Scientist: What is the target, and where is its site?

Colleague: It is a bacterial cytoplasmic protein. The site is mostly helical, running from Arg63 to Glu79, with His35, a few loop residues and the strand residues His88, Met90 and Leu92 alongside.

Scientist: The target sequence is: MTVGILRLAIFIHDSHSLKEKRMVLHSLKARLRNHFNVAVTQIQDEDKWQKSTLAIVGIEKDRKNMDSILCRIIGFLEEFDGIELMDHEMELI

The starting antibody Fv is: VH: QVQLVQSGAEVKKPGASVKVSCKASGYSFIRLWMHWVRQAPGQGLEWIGEFAVLSGGTNYNEKFKSKATMTVDTSTNTAYMELSSLRSEDTAVYYCASLLYDPDGKIHGYWGQGTLVTVSS VL: DIQMTQSPSSLSASVGDRVTITCSASSSVDDLYWYQQKPGKAPKLLIYDASTLQSGVPSRFSGSGSGTDYTFTISSLQPEDIATYYCQQSNSDSSTFGQGTKVEIK

Structure prediction before any mutation:
């Protein structure tokens, strides 16, 4: 059993207010939960219009499966319209 | 499209070491699983090990644990494999190969062109 | 430590023939791949998850099997299919190639 933690720094391209940022993040989090068996929450940059830090946590049967799911999540974010992935940190427990 | 470009051929004496590079382009390097495989002249494929770029996790073939060291440099999108204490039976073509998982879980495989390492007196 | 036994070691067939290659594992495997290597070239992934074709791979190639016994088939051999074919198993911490099957045209 392996727990995977992914911390992501995200830039939101056309956000001009905290309200617009929250709408984009709401959509992103909902789609992440729909495509992957993960928990998702914002942990930093709540007061920034165009920046957010997300934490994503999943559980898989082994390290290889967890790693592959997290790679797929990175790919999903790279294809998501209106955002740019700026940085990532990953931990397997 | 992912492209994997390897360093050029090397000629080494027994006891030396060699470091083969594999530069990835056209894709997000952190999503790659980087494999190293060798093929001695006229022989089959032999798996050396794998490096999961995102996690930094590694697995080595037991045969190569004391022979090979895999590393990556994410600032240059380059994977490396160092072979130590070279012997004549280490003469082979060394390939890097990558596996890429798309968001839907489909797998794409890519191979470098190979690097000939010749170990001779 | 999983051993992969590939059969036959070589074969010669005519254009249009059905070609079958088998791989047997010493114990159950998690993932199975099939590769084509043409002379002087790097290998190319054909099949992953035992039966799923890589994008752009002709439909005459197929794979099947589970557990320890796997089969790779070329339904109608073409001249461009002259190559050596390899199976590869992968599990949580290791991987092993079969010894290869050289396919030639009569």
């Amino acid at each position: 059993m392996t727990v995977g933690i992914l911390r992501l720094a995200i830039f939101i391209h056309d956000s001009h207010s905290l309200k617009e940022k929250r709408m984009v993040l709401h959509s992103l989090k909902a789609r992440l939960r729909n495509h992957f068996n993960v928990a998702v929450t914002q942990i930093q940059d709540e007061d920034k219009w165009q920046k957010s830090t997300l934490a994503i946590v999943g559980i898989e049967k082994d390290r290889k499966n967890m790693d592959s799911i997290l790679c797929r999540i990175i790919g999903f974010l790279e294809e998501f319209d209106g955002i740019e992935l700026m940085d990532h940190e990953m931990e397997l427990i | 499209q992912v492209q994997l470009v390897q360093s050029g051929a090397e000629v080494k004496k027994p006891g030396a070491s060699v470091k083969v590079s594999c530069k990835a382009s056209g894709y997000s390097f952190i999503r790659l699983w980087m494999h190293w495989v060798r093929q001695a002249p006229g022989q089959g494929l032999e798996w050396i090990g794998e490096f999961a770029v995102l996690s930094g996790g590694t697995n080595y073939n037991e045969k190569f644990k004391s022979k090979a060291t895999m590393t990556v440099d994410t600032s240059t999108n380059t994977a490396y494999m160092e072979l130590s204490s070279l012997r004549s039976e280490d003469t082979a073509v060394y390939y890097c190969a990558s596996l890429l998982y798309d968001p839907d879980g489909k797998i794409h495989g890519y191979w470098g062109q190979g690097t000939l390492v010749t170990v001779s007196s | 430590d999983i051993q992969m036994t590939q059969s036959p070691s070589s074969l010669s067939a005519s254009v249009g023939d059905r070609v079958t290659i088998t791989c047997s594992a010493s114990s159950s495997v998690d993932d199975l791949y099939w590769y084509q290597q043409k002379p002087g070239k790097a290998p190319k992934l054909l099949i992953y998850d035992a039966s799923t074709l890589q994008s752009g791979v002709p439909s005459r190639f197929s794979g099947s099997g589970s557990g320890t016994d796997y089969t790779f088939t070329i339904s109608s051999l073409q001249p461009e299919d002259i190559a050596t074919y390899y199976c590869q198993q992968s599990n949580s911490d290791s991987s092993t190639f079969g010894q290869g099957t050289k396919v030639e045209i009569k």

Colleague: Numbering is sequential along each chain, not by an antibody scheme. All structures and outcomes here are computed predictions, untested by experiment.

Scientist: Is this binder improved by VH Arg31 to Tyr?

Colleague: It appears not; predicted binding worsens sharply. In CDR-H1, Arg31 lies against target Ile74 and Gly75 and forms a salt bridge with Glu78. Tyrosine yields no reliable pose, perhaps because a neutral ring cannot replace that charge pairing.

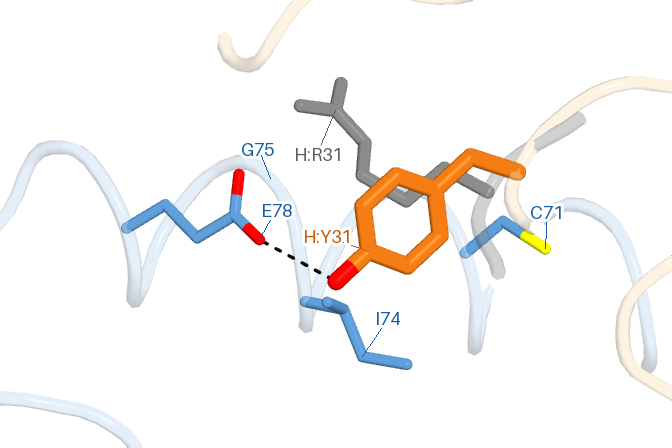
VH Arg31 to Tyr near target Cys71, Ile74, Gly75 and Glu78, with the old side chain gray, the new one orange and target residues blue. Dashes in these pictures mark polar contacts in a single prediction; some don't hold up in repeat predictions, and the text doesn't count them.

Scientist: Does VL Ser92 to Thr outperform the current lead?

Colleague: No, they are predicted to perform alike. Either residue at this CDR-L3 position only grazes target Asp62 and Lys64, so the added methyl seems to have little to do. We keep serine.

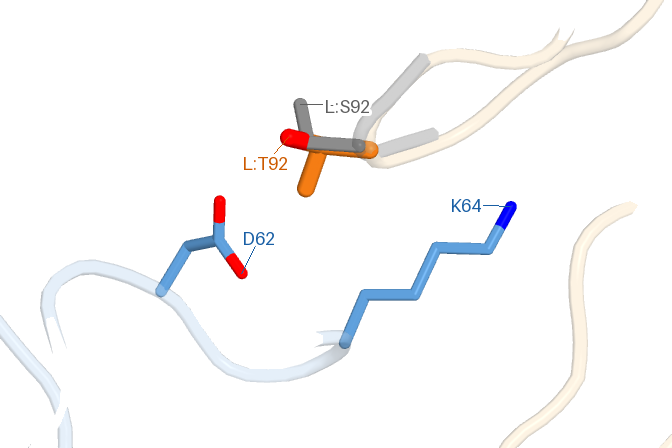
VL Ser92 to Thr near target Asp62 and Lys64.

Scientist: Does VH Leu54 to Phe cost us anything?

Colleague: Yes, a large loss of binding is predicted. Leu54, in CDR-H2, nestles against target Leu70, Cys71 and Met90. Phenylalanine is also hydrophobic, but the complex can no longer be placed with confidence. Its rigid ring may be too bulky for this patch.

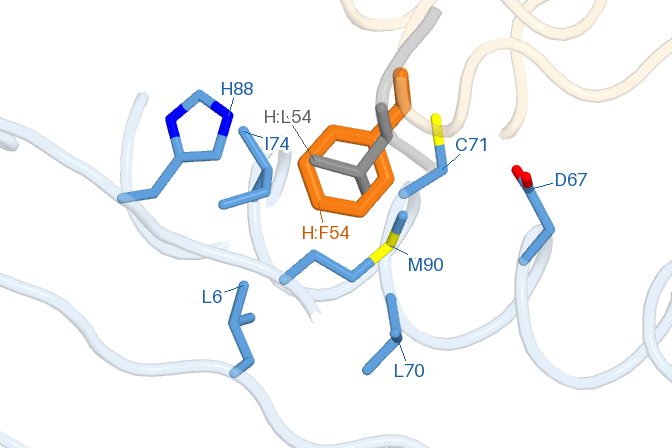
VH Leu54 to Phe amid target Leu70, Cys71, Ile74, His88 and Met90.

Scientist: Is VH Ile30 to Thr expected to increase affinity?

Colleague: No; a large decrease is expected. Ile30, in CDR-H1, rests on target His88, while the threonine variant has no dependable pose. A smaller, more polar side chain plausibly covers that ring less well.

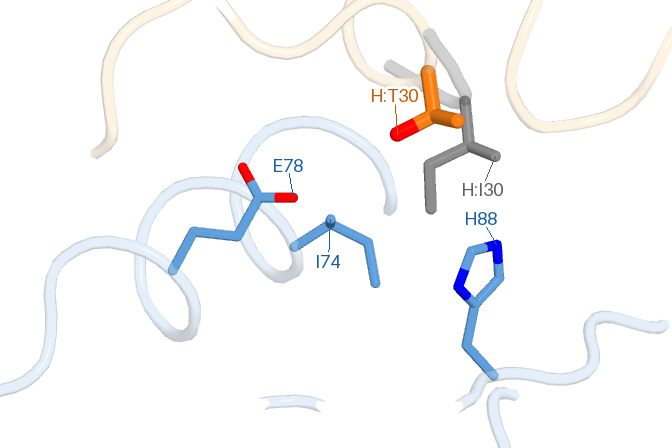
VH Ile30 to Thr near target Ile74, Glu78 and His88.

Scientist: Summarise the binding consequence of VH Ser28 to Ile.

Colleague: Greatly reduced binding is predicted. This CDR-H1 serine hydrogen bonds to target Glu78. With isoleucine, whose side chain cannot make that bond, the placement becomes uncertain. The carboxylate probably favors a polar neighbor.

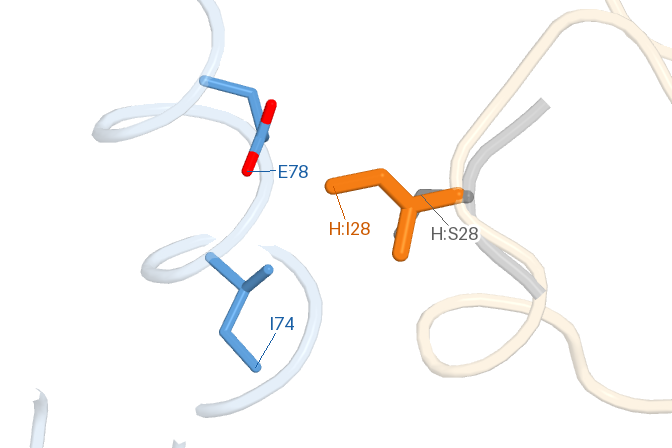
VH Ser28 to Ile near target Ile74 and Glu78.

Scientist: Tell me whether VH Gly57 to Ile loses or gains affinity.

Colleague: It gains a great deal of predicted affinity. This CDR-H2 glycine makes no consistent contact, whereas isoleucine reaches target Arg63 and Leu92. VH Trp33 and the VH Ser55 backbone also gain hydrogen bonds to target Asp67, and VH Leu54 now meets target Ile74. The branched side chain may both cover unused surface and steady the loop. This becomes the current lead.

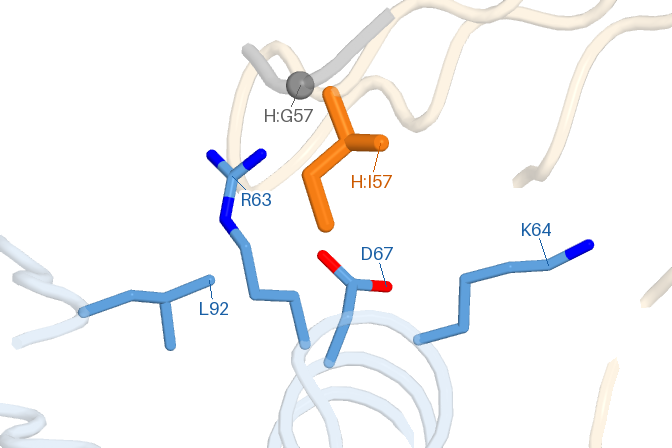
VH Gly57 to Ile near target Arg63, Lys64, Asp67 and Leu92.

Scientist: Is that lead improved by VH Ala52 to Leu?

Colleague: It appears so, by a wide predicted margin. Alanine, also in CDR-H2, only brushes target Asp67; leucine sits against both Lys64 and Asp67. VH Trp33 shifts its packing from target Asp67 to Ser68. Charged residues have nonpolar stems, and leucine probably fills a gap over them. The current lead now carries VH Leu52 and Ile57.

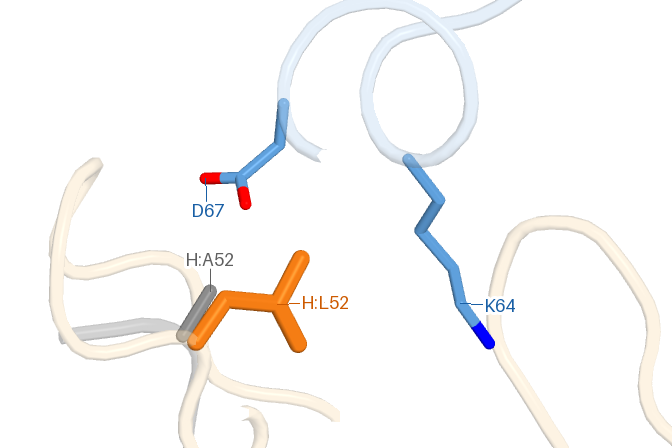
VH Ala52 to Leu beside target Lys64 and Asp67.

Scientist: Does VH Ser55 to Met outperform the current lead?

Colleague: No, it is predicted to underperform. This CDR-H2 serine touches target Met90 and hydrogen bonds to Asp67 through both backbone and side chain. Methionine spreads across target Met66, Asp67, Leu70, Met90 and Leu92, but keeps only the backbone bond. VH Ser28 also loses its bond to target Glu78, and VH Ile30 loses its contact with target Ile74. The extra packing apparently cannot repay those losses.

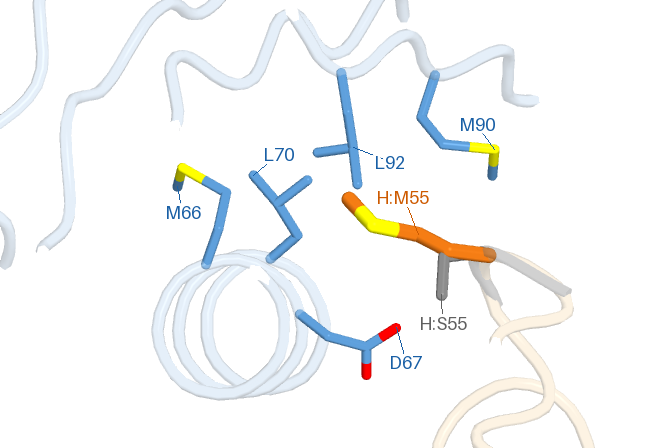
VH Ser55 to Met amid target Met66, Asp67, Leu70, Met90 and Leu92.

Scientist: Does VH Ser28 to Arg cost us anything?

Colleague: No cost; predicted binding holds. Arginine leans on target Glu78 and replaces the hydrogen bond with a salt bridge. Meanwhile VH Ile30 loses its packing against target Ile74, and VH Arg31 against target Cys71, which may offset any benefit. Serine stays.

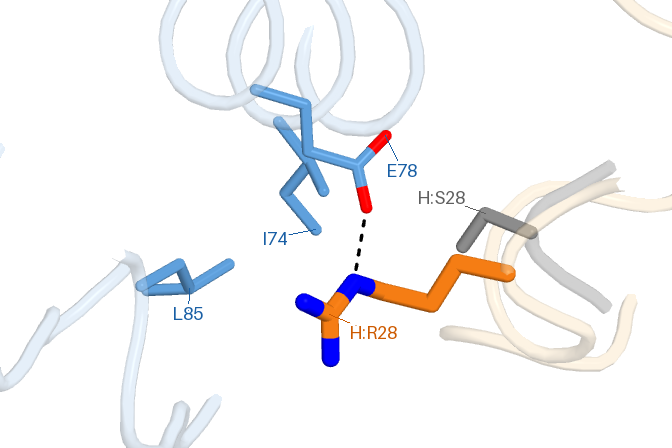
VH Ser28 to Arg near target Ile74, Glu78 and Leu85.

Scientist: Is VH Leu52 to Asn expected to increase affinity?

Colleague: No; a steep decrease is expected. Leucine covers target Lys64 and Asp67, but asparagine, though similar in size, gives no trustworthy pose. Since even alanine allowed one, burying a polar amide here may be the difficulty.

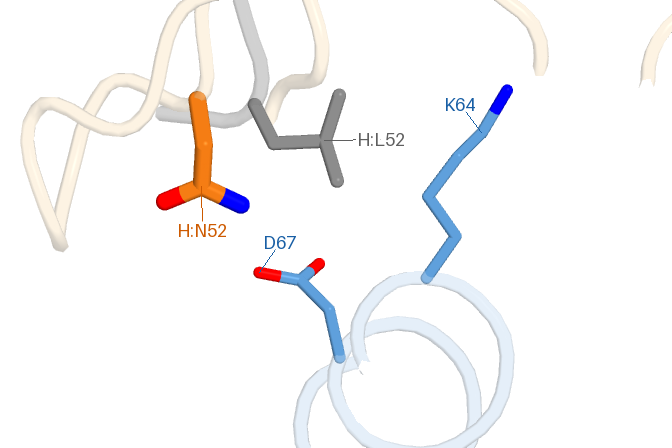
VH Leu52 to Asn, laid onto the earlier design's pose, beside target Lys64 and Asp67.

Scientist: Summarise the binding consequence of VH Tyr101 to Asp.

Colleague: Reduced binding is predicted. The CDR-H3 tyrosine lies across target Ser68 and Arg72. Aspartate hydrogen bonds to Ser68 and still touches Arg72, though without a salt bridge. VH Pro103 and Asp104 lose the hydrogen bonds to target His35 that they make in the current lead. The broad ring may help position this loop.

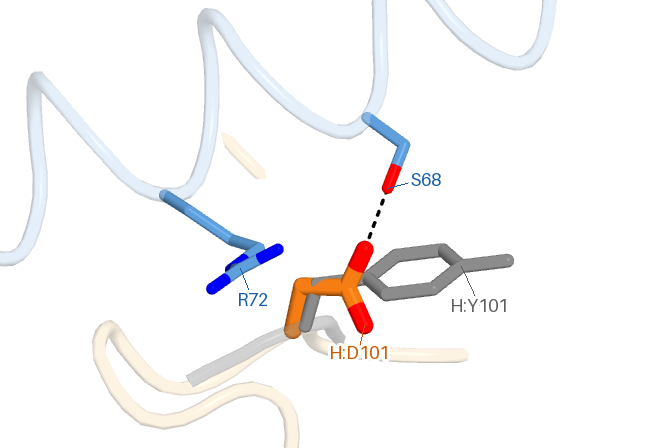
VH Tyr101 to Asp beside target Ser68 and Arg72.

Scientist: Does VH Leu54 to Met lose or gain affinity?

Colleague: It loses predicted affinity. Methionine keeps leucine's contacts with target Leu70, Cys71, Ile74 and Met90 and adds His88, while VH Ile30 slips off target Ile74. Contacts alone hardly explain the drop; a longer, more flexible chain may fit less snugly.

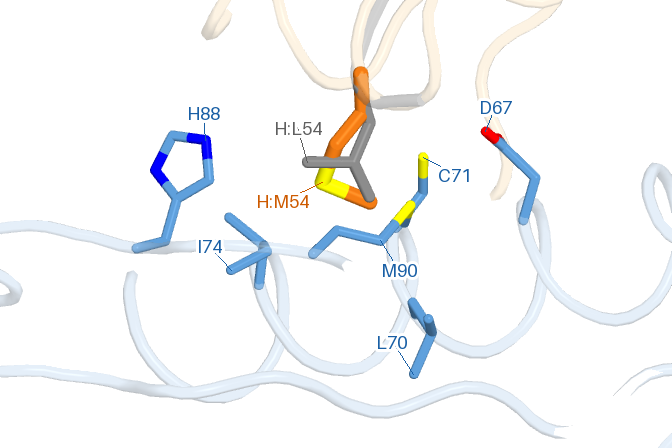
VH Leu54 to Met amid target Leu70, Cys71, Ile74, His88 and Met90.

Scientist: Is the binder improved by VL Ser92 to Gly?

Colleague: It appears not; predicted binding is about the same. In the current lead, serine rests against target Asp62; glycine instead forms a backbone hydrogen bond to Lys64. VH Trp33 regains packing on target Asp67, and VL Asp30 no longer sits close to the like-charged target Asp62, but VH Pro103 and Asp104 lose their bonds to target His35. These changes may cancel, and serine stays.

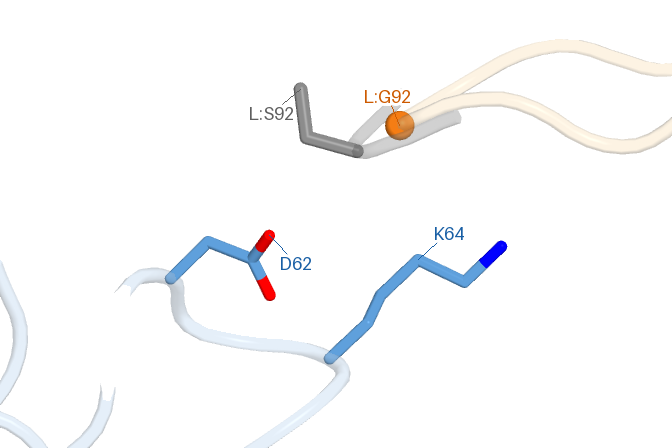
VL Ser92 to Gly near target Asp62 and Lys64.

Scientist: Does VL Ser92 to Gln outperform the current lead?

Colleague: No, their predicted binding is similar. Glutamine touches target Asp62 as serine does, and its amide finds no new partner. This position seems to tolerate a range of sizes, and the lead is unchanged.

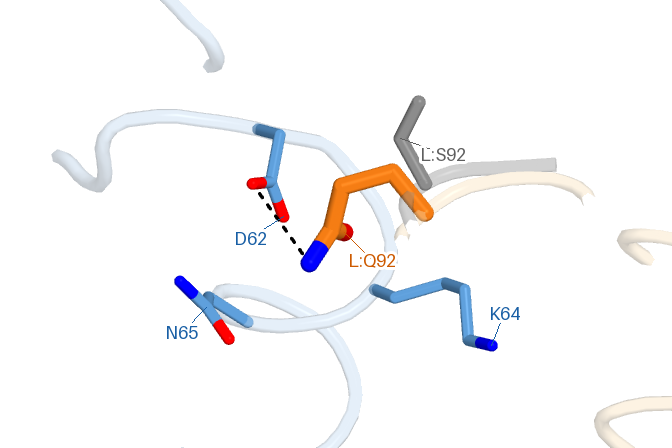
VL Ser92 to Gln near target Asp62, Lys64 and Asn65.

Scientist: Does VH Leu54 to Ala cost us anything?

Colleague: Yes, predicted binding weakens. Alanine retains target Met90 but gives up Leu70, Cys71 and Ile74. VH Ser55 moves from target Met90 to Leu92, and VH Ile30 loses target Ile74. A methyl group probably leaves the patch underfilled.

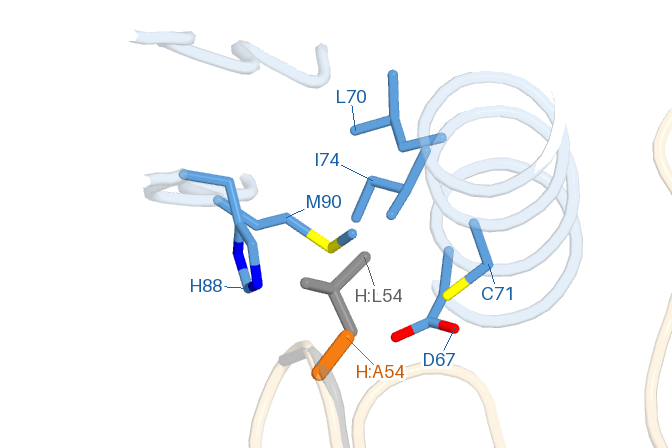
VH Leu54 to Ala amid target Leu70, Cys71, Ile74, His88 and Met90.

Scientist: Which design comes out best overall?

Colleague: The one with VH Gly57 to Ile and VH Ala52 to Leu. It has a confidently modelled interface and is predicted to bind far better than the start.

Its sequence is: VH: QVQLVQSGAEVKKPGASVKVSCKASGYSFIRLWMHWVRQAPGQGLEWIGEFLVLSGITNYNEKFKSKATMTVDTSTNTAYMELSSLRSEDTAVYYCASLLYDPDGKIHGYWGQGTLVTVSS VL: DIQMTQSPSSLSASVGDRVTITCSASSSVDDLYWYQQKPGKAPKLLIYDASTLQSGVPSRFSGSGSGTDYTFTISSLQPEDIATYYCQQSNSDSSTFGQGTKVEIK

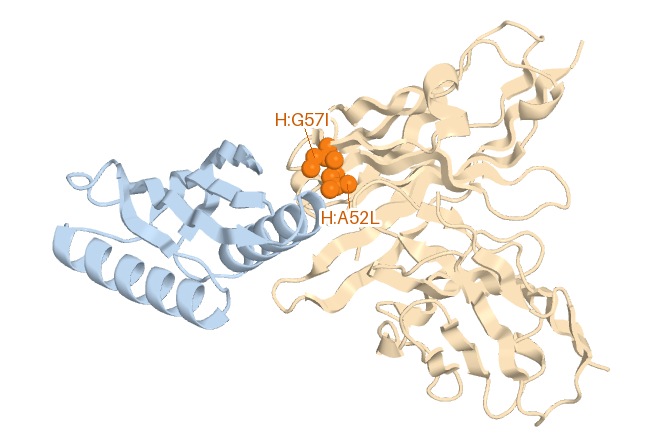
The whole final complex, with the target pale blue, the binder pale orange and the side chains that differ from the start as orange spheres.

Scientist: So what does this target want from a binder?

Colleague: The predictions favor nonpolar side chains of the right shape in CDR-H2: VH Ile57 against target Arg63, VH Leu52 over target Lys64 and Asp67, and VH Leu54 in the patch around target Leu70 and Met90. They also favor VH Ile30 against target Ile74 and His88, and the VH Tyr101 ring across target Ser68 and Arg72.

The target's acidic residues appear to want polar partners: VH Ser55 for Asp67, and VH Arg31 plus serine or arginine at VH position 28 for Glu78. VH Trp33, Glu50 and Pro103 and VL Ser90 and Asn91 also make modelled contacts, but no round tests them. VL position 92 is indifferent to the substitutions tried.

The predictions argue against replacing those polar partners with hydrophobic or aromatic residues, putting small polar residues at VH positions 30, 52 or 101, and changing the size or shape of VH Leu54. Touching more of the target does not by itself improve predicted binding.